Q: The target is a DUF2478 domain-containing protein from unclassified Betaproteobacteria: MEGDIMKRKFQLLPGVVQVSLEHGETPVDIVPVLSDAAKLARAKRRQDLLVVSGLGDPATSQAVSTAIEEIYALGAPPPFRIAFVACMLPQYNVYHFAERYAQRFGIVAKVLVSLRDAKDWLGLREDLRSAVVQR

The starting nanobody, numbered sequentially like the target, is: DVQLQESGGGSVQAGGSLTLSCTASGLNIRSSSMGWYRQAPGKERELIATIRNPRRTFYKDSVQGRFIITRDNTGDNTKSTVTLQMNRLKPEDTAVYYCNTIDFQTEEETWGQGTRVTVSS

Predicted complex (target, then binder):
Amino acid sequence: MEGDIMKRKFQLLPGVVQVSLEHGETPVDIVPVLSDAAKLARAKRRQDLLVVSGLGDPATSQAVSTAIEEIYALGAPPPFRIAFVACMLPQYNVYHFAERYAQRFGIVAKVLVSLRDAKDWLGLREDLRSAVVQR
Amino acid sequence: DVQLQESGGGSVQAGGSLTLSCTASGLNIRSSSMGWYRQAPGKERELIATIRNPRRTFYKDSVQGRFIITRDNTGDNTKSTVTLQMNRLKPEDTAVYYCNTIDFQTEEETWGQGTRVTVSS
Repeated sequence: MEGDIMKRKFQLLPGVVQVSLEHGETPVDIVPVLSDAAKLARAKRRQDLLVVSGLGDPATSQAVSTAIEEIYALGAPPPFRIAFVACMLPQYNVYHFAERYAQRFGIVAKVLVSLRDAKDWLGLREDLRSAVVQR
Repeated sequence: DVQLQESGGGSVQAGGSLTLSCTASGLNIRSSSMGWYRQAPGKERELIATIRNPRRTFYKDSVQGRFIITRDNTGDNTKSTVTLQMNRLKPEDTAVYYCNTIDFQTEEETWGQGTRVTVSS
């Protein structure tokens, strides 16, 4: 975790915690990464997660559903939103399953293919012109 | 195809206990979740409890400590039975209870037909 070779990157944005799932020479384990992101969101009063999937993201439907269950166990108040950015077909399919699985816990999830679309969905890029055009 | 058979519903006085059972055949035991939802009249279906194995169980706050979910696998990994032991029942627990399974490899979700539970005051 503290080595220069592998790093998790959490970024605090307005209302959102952003986390990347790909680093350096080894893939990250999505379960503790998402759990830690949700704990950070709770501590910093953010209700939304932005999860950026990159090359080498090893997430499976079993791992993502475990992560969703751990986020639910933290007691985050609804609505708690998770945007997954996945540009590779296998990871898109995993996170599309995650959309459906999260609904059983009252967590609103959406998979998107670009960071821009995810930020728009989370309301991070909204302004007067953007809101009018995209609504 | 996953097939579900539910049993154990009925009527009980407040403070009583009931046990619901659901047996799944065709379910991938190693990569699946089983659980229970309920739907009271005029309300949305809600998650009550889920289990993958004895160390991965989840409960809705309102039933925590009163309901116990367990899962037993039999028949050479061909059948899995989930049981919901419901204790200290309250009239607000009155609902139709639905067994639910999710296979994480196929991403298929299967629902039971529903089992009515009535708790009278």

A: Every structure and every effect on binding discussed here is computed, not measured.

Q: The first candidate makes two replacements in the binder, Thr50→Ile in CDR2 and Glu107→Gln in CDR3. What happens?

A: The starting design has no reliable pose, so neither old residue has known contacts. The candidate ranks better and becomes the working design. Gln107 hydrogen-bonds to the target's Ser61 and Arg100 and rests on its Phe97, while Ile50 grazes the target's Tyr101 and Phe105. A neutral amide may suit that partly aromatic patch better than an acid, though either replacement could be responsible.

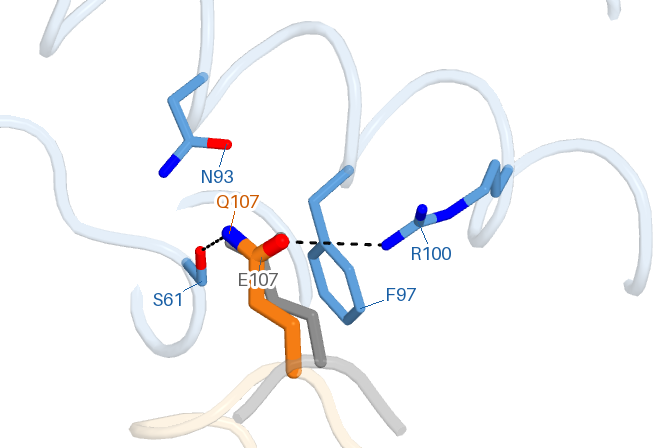
Glu107→Gln near the target's Ser61, Asn93, Phe97 and Arg100, with the old side chain gray, the new one orange and target residues blue. Only one of the repeated predictions is pictured each time, with dashes for its possible hydrogen bonds; the text goes by what most predictions agree on, which may be fewer bonds.

Q: Glu109, in CDR3, forms a salt bridge with the target's Arg104. What about Glu109→Gln?

A: Computed binding goes down sharply, and the candidate is dropped. It has no dependable pose. Glutamine keeps the shape but loses the charge, which suggests the attraction to that arginine matters.

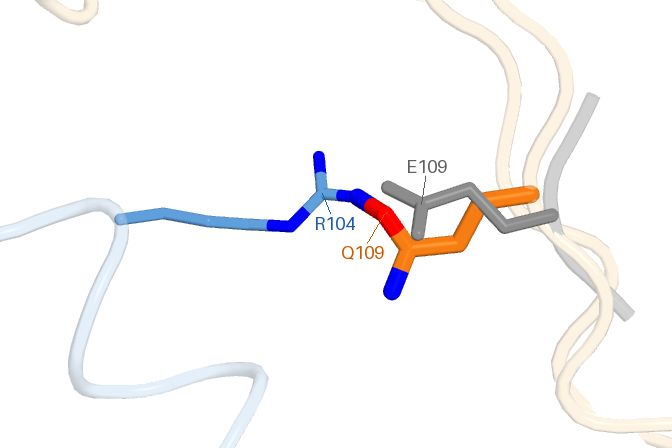
Glu109→Gln beside the target's Arg104.

Q: Ser31, in CDR1, only brushes the target's Gln62. What does Ser31→Gln do?

A: The ranking hardly moves, so serine stays. The longer side chain packs against that glutamine, but an extra contact, probably at the rim of the interface, need not pay.

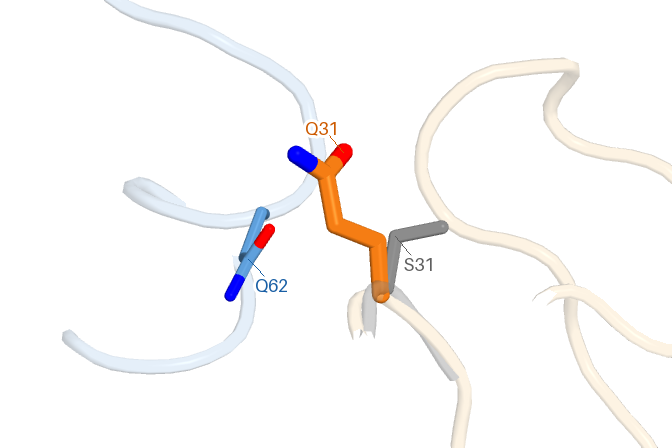
Ser31→Gln beside the target's Gln62.

Q: Next come Arg52→Pro and Tyr59→Asn in CDR2. Arg52 hydrogen-bonds to the target's Gln62 backbone and Thr66, packs against Thr66 and makes a salt bridge with Glu69. Tyr59 lightly touches the target's Tyr72.

A: The pair comes out far behind in the prediction and is discarded. No clear pose remains. Proline can replace neither arginine's charge nor its hydrogen bonds and may distort the loop, making it the likelier cause, though Asn59 could contribute.

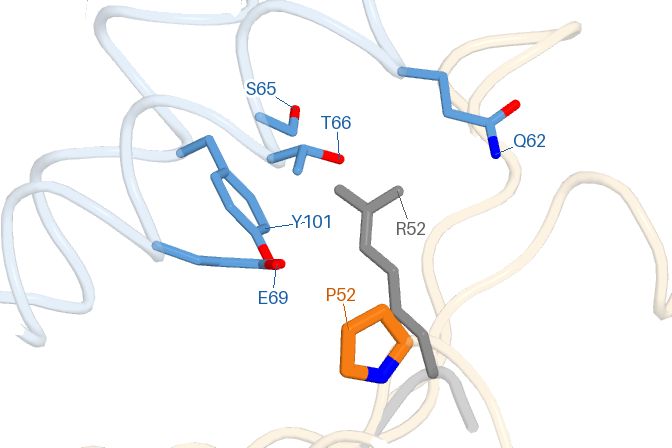
Arg52→Pro, laid onto the earlier design's pose, with the target's Gln62, Ser65, Thr66, Glu69 and Tyr101.

Q: And Ser33→Pro in CDR1 with Phe58→Leu in CDR2? Ser33 has no lasting contact, while Phe58 lies against the target's Glu69.

A: This ranks worse, and the working design stands. The pose becomes uncertain, so contacts cannot explain the result or divide the blame.

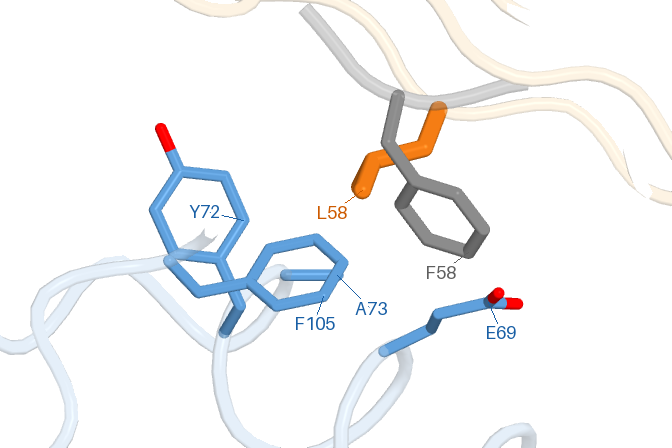
Phe58→Leu with the target's Glu69, Tyr72, Ala73 and Phe105.

Q: What about Phe58→Leu alone, again replacing the ring that lies against the target's Glu69?

A: Predicted affinity increases greatly, and this becomes the working design. Leu58 packs against the target's Tyr72 and Phe105, where a smaller, branched hydrophobic side chain seems to fit better. The gain comes despite losses elsewhere: the binder's Arg56, Ile102 and Gln107 give up contacts with the target's Glu69, Arg104 and Arg100, respectively. It also points to Pro33 as the previous candidate's problem, perhaps through backbone strain.

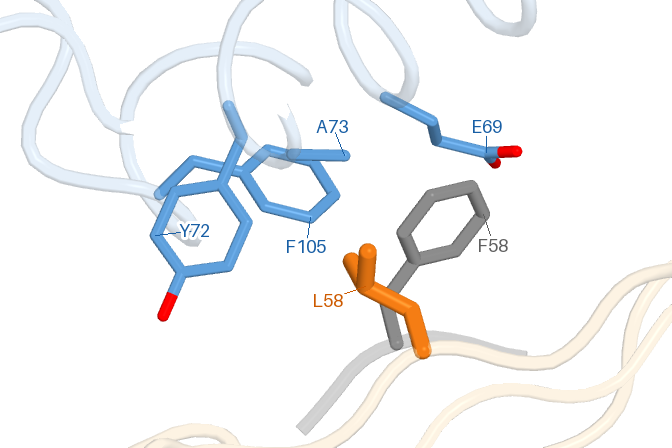
Phe58→Leu as a single replacement, with the target's Glu69, Tyr72, Ala73 and Phe105.

Q: Ile102, in CDR3, sits against the target's Phe97 and Tyr101. How does Ile102→Tyr fare?

A: It ranks far worse and is not kept. The candidate cannot be placed on the target with confidence. A tyrosine ring is probably too bulky for the space beside those aromatic residues.

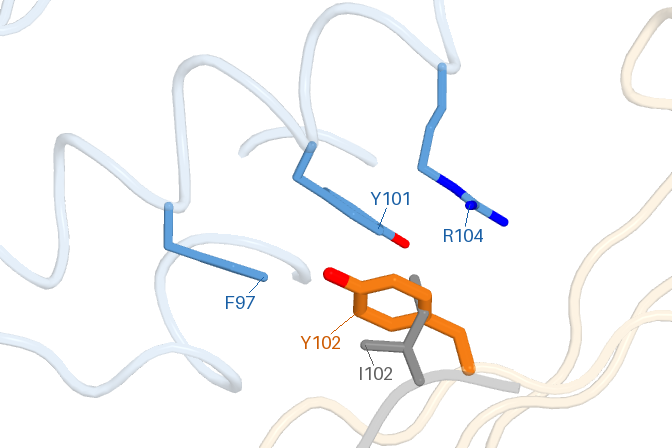
Ile102→Tyr with the target's Phe97, Tyr101 and Arg104.

Q: Suppose Ser31→Tyr is combined with Leu58→Phe. Ser31 skims the target's Gln62, and Leu58 packs against its Tyr72 and Phe105.

A: Computed binding goes down steeply, so both are rejected. Tyr31 packs against the target's Gln62, but Phe58 keeps only a glancing contact with its Phe105. The binder's Arg56 regains a salt bridge with the target's Glu69, while Arg52 loses a hydrogen bond to the target's Ser65. Undoing the favorable leucine probably explains much of the drop, although Tyr31 is not tested separately.

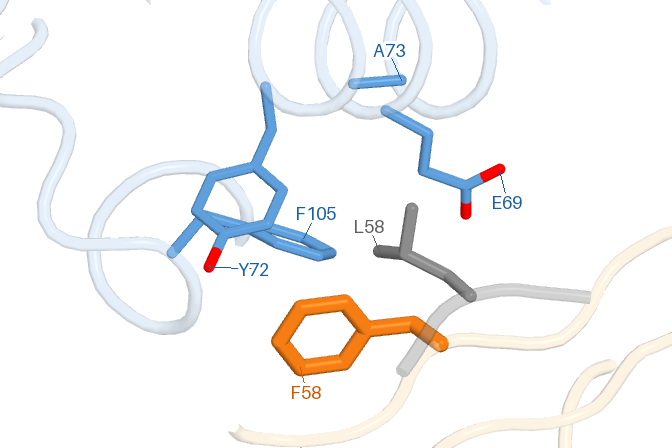
Leu58→Phe with the target's Glu69, Tyr72, Ala73 and Phe105.

Q: What does Ile102→Thr do at the spot touching the target's Phe97 and Tyr101?

A: Predicted affinity is about the same, and isoleucine stays. Thr102 keeps the Phe97 contact and trades Tyr101 for a hydrogen bond to the target's Arg104. The binder's Asn100 also bonds to that arginine and its Leu47 meets the target's Tyr72, while its Arg52 stops packing on the target's Thr66. These shifts apparently cancel, suggesting that compact size matters more here than being strictly hydrophobic.

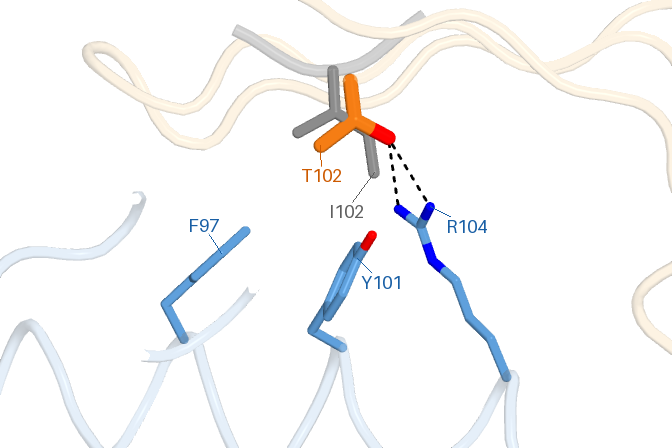
Ile102→Thr with the target's Phe97, Tyr101 and Arg104.

Q: Now take Phe104→Gln and Gln107→Phe in CDR3. The binder's Phe104 contacts the target's Gln62, Ser65, Phe97 and Tyr101. Gln107 hydrogen-bonds to the target's Ser61 and leans on Phe97.

A: The candidate falls far behind in the prediction and is set aside. It has no trustworthy pose. One position loses a packing ring and the other a hydrogen-bonding amide, and either loss could be the cause.

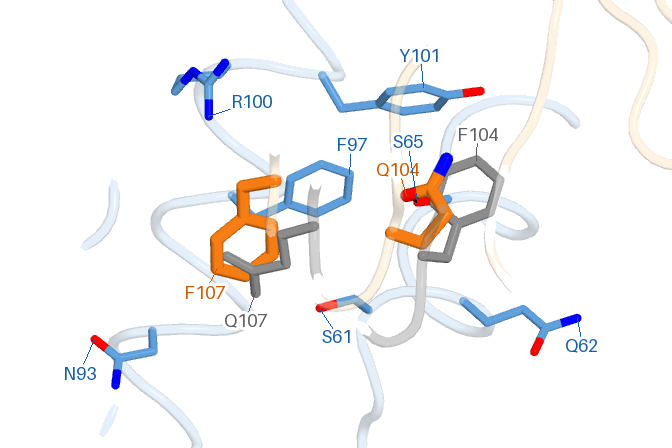
Phe104→Gln and Gln107→Phe with the target's Ser61, Gln62, Ser65, Asn93, Phe97, Arg100 and Tyr101.

Q: How about Arg30→Ser in CDR1 with Phe104→His? Arg30 just reaches the target's Gln62, and Phe104 has the same packing as before.

A: This comes out ahead in the prediction, and both replacements enter the working design. His104 packs against the target's Gln62, Ser65 and Tyr101, hydrogen-bonds to Ser65, and makes a backbone-to-backbone hydrogen bond with Gln62. Ser30 remains marginal, and the binder's Arg52 loses its contacts with the target's Thr66. Histidine offers a flat ring that can also hydrogen-bond, which plausibly suits this partly polar surface, but its effect is not separated from that of Ser30.

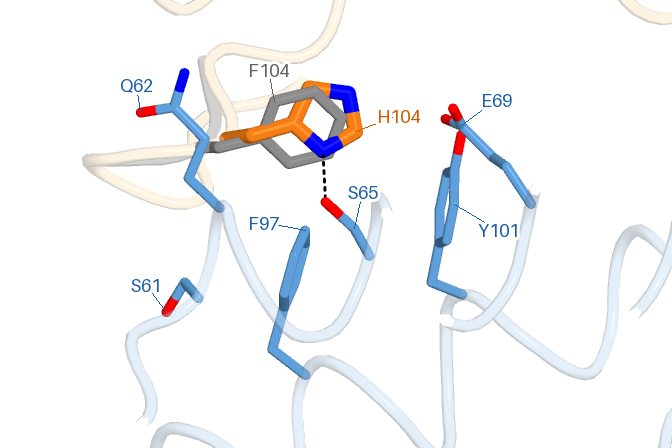
Phe104→His with the target's Ser61, Gln62, Ser65, Glu69, Phe97 and Tyr101.

Q: Arg52 now hydrogen-bonds to the target's Ser65 and pairs with its Glu69, while Tyr59 has a backbone hydrogen bond with the target's Tyr72. What follows from Arg52→Met and Tyr59→Ile?

A: Predicted affinity decreases greatly, and neither is carried forward. Both new residues lack stable contacts. The binder's Arg56 swaps its salt bridge with the target's Glu70 for a hydrogen bond to Thr66, His104 loses its backbone bond, and Ile102 picks up the target's Arg104. Methionine is long but uncharged, so the missing salt bridge at position 52 is a likely cause, with Ile59 possibly adding to it.

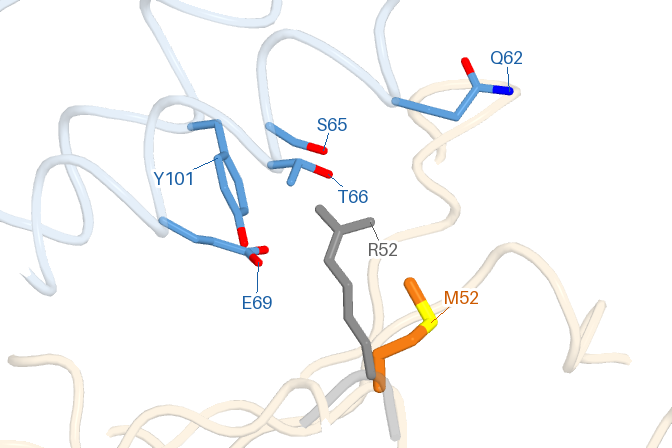
Arg52→Met with the target's Gln62, Ser65, Thr66, Glu69 and Tyr101.

Q: The next candidate has Ile50→Thr and, in CDR3, Gln105→Glu. Ile50 packs against the target's Phe105, and the binder's Gln105 grazes the target's Ser61 and Gln62.

A: It ranks about level, leaving the working design unchanged. Thr50 only brushes the target's Phe105, and Glu105 keeps the same faint contacts as glutamine. Unless the effects offset each other, neither position contributes much here.

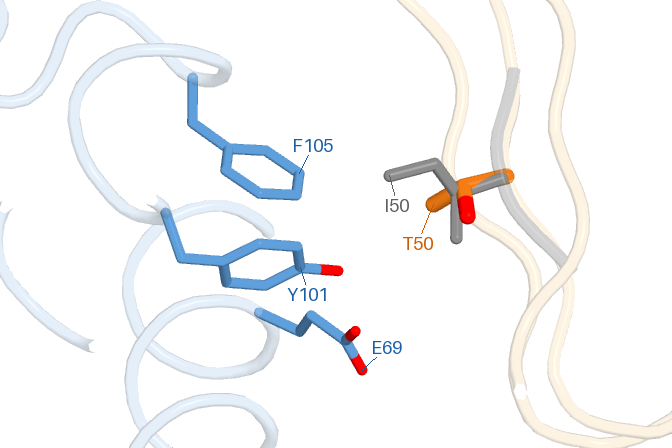
Ile50→Thr with the target's Glu69, Tyr101 and Phe105.

Q: What about Ser30→Ile with Arg56→Met? Ser30 lightly touches the target's Gln62, and Arg56, in CDR2, has its salt bridge with the target's Glu70.

A: Computed binding goes down, so the pair is dropped. Ile30 is as marginal as serine, while Met56 merely skims the target's Thr66 and Glu69. The lost charge pairing is the more probable explanation.

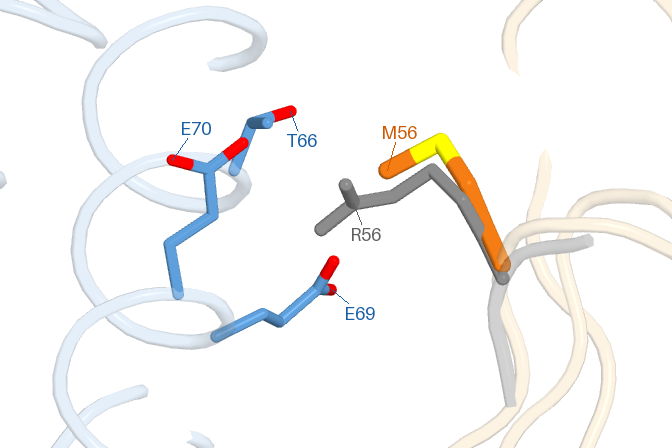
Arg56→Met with the target's Thr66, Glu69 and Glu70.

Q: And Arg56→Lys with Glu109→Ile? The old residues form salt bridges with the target's Glu70 and Arg104, respectively.

A: That candidate ranks much worse and is not retained. Its pose is unresolved. Lysine preserves the positive charge, whereas isoleucine removes the acid at position 109. Since Glu109→Gln alone was very costly, that removal may be enough, and lysine's own effect remains unknown.

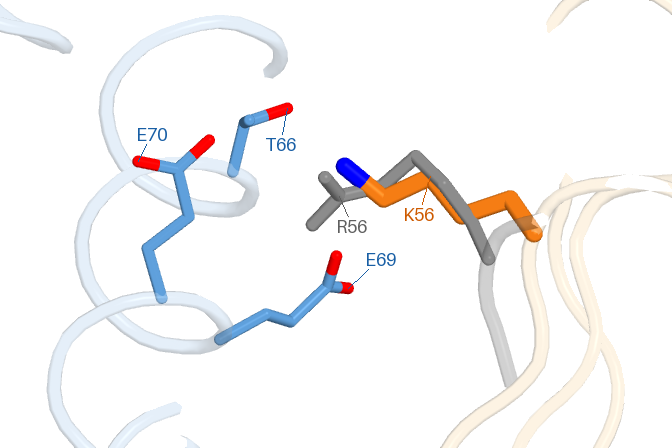
Arg56→Lys with the target's Thr66, Glu69 and Glu70.

Q: Thr57, in CDR2, makes no consistent contact with the target. What does Thr57→Ala do?

A: The prediction is essentially unchanged, and threonine stays. Ala57 makes no lasting contact either, though the binder's framework Leu47 now packs against the target's Arg104. This side chain probably lies outside the interface.

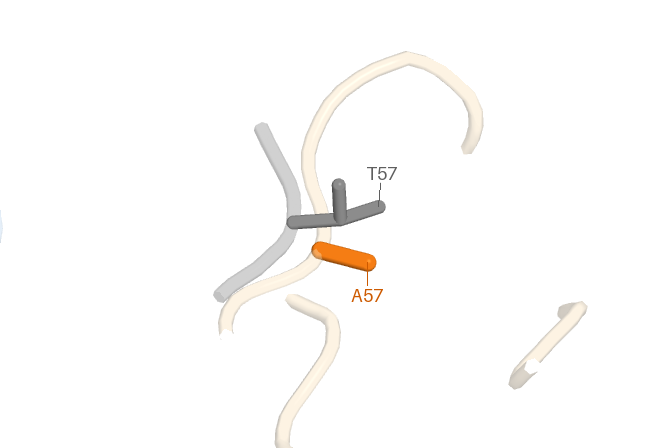
Thr57→Ala, with no target residue close enough to be drawn.

Q: Consider Arg52→Thr with Arg56→Glu. Arg52 engages the target's Ser65 and Glu69, and Arg56 its Glu70.

A: Predicted affinity decreases sharply, and the arginines are kept. No convincing pose emerges. Threonine is short and neutral, and Glu56 would bring a negative charge toward the target's glutamates, so lost attraction and added repulsion probably combine.

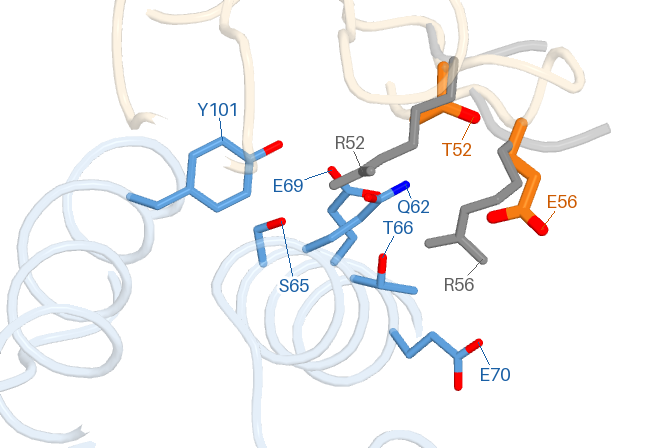
Arg52→Thr and Arg56→Glu, laid onto the earlier design's pose, with the target's Gln62, Ser65, Thr66, Glu69, Glu70 and Tyr101.

Q: What does the binder's Gln105→Glu do alone, where glutamine only grazes the target's Ser61 and Gln62?

A: Computed binding holds steady, so glutamine remains. Glu105 makes the same light contacts. This implies that Ile50→Thr was also nearly neutral when the two came together, and hints that Gln107 drove the first candidate's gain, although the surrounding sequence differed then.

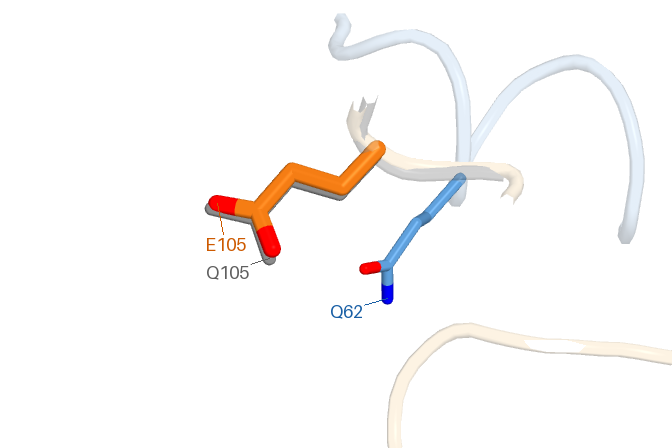
Gln105→Glu beside the target's Gln62.

Q: Which design is best overall?

A: It is the working design carrying Arg30→Ser, Thr50→Ile, Phe58→Leu, Phe104→His and Glu107→Gln. It ranks far better than the start and has a confidently predicted interface.

Its sequence is: DVQLQESGGGSVQAGGSLTLSCTASGLNISSSSMGWYRQAPGKERELIAIIRNPRRTLYKDSVQGRFIITRDNTGDNTKSTVTLQMNRLKPEDTAVYYCNTIDHQTQEETWGQGTRVTVSS

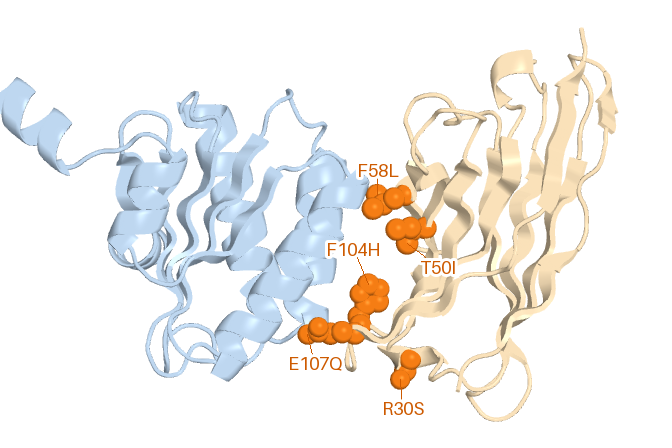
The whole final complex, with the target pale blue, the binder pale orange and the side chains that differ from the start as orange spheres.

Q: What does this target want from a binder?

A: The predictions favor a helical site with aromatic residues to pack against and charged residues to pair with. On the binder, Arg52 and Arg56 meet the target's Glu69 and Glu70, and Glu109 meets its Arg104. The evidence is cleanest for the acid at 109, since the arginines were only replaced alongside other changes.

Against the aromatic residues, moderate size is favored. The binder's Leu58 fits by the target's Glu69, Tyr72 and Phe105, and a compact isoleucine or threonine at binder position 102 lies on the target's Phe97.

The more polar patch appears to suit side chains that both pack and hydrogen-bond. The binder's His104 engages the target's Gln62, Ser65 and Tyr101, while Gln107 rests on the target's Phe97 and bonds to its Ser61, Asn93 and Arg100. In support, the binder's framework Tyr37 bonds to the target's Arg104, Leu47 and Ile50 pack against the target's Phe105, and Tyr59 makes a backbone hydrogen bond with the target's Tyr72.

Binder positions 31, 50, 57 and 105 tolerate some change with little effect. The predictions argue against removing or reversing the paired charges, against large rings at 58 or 102, and against proline at 33 or, less certainly, at 52.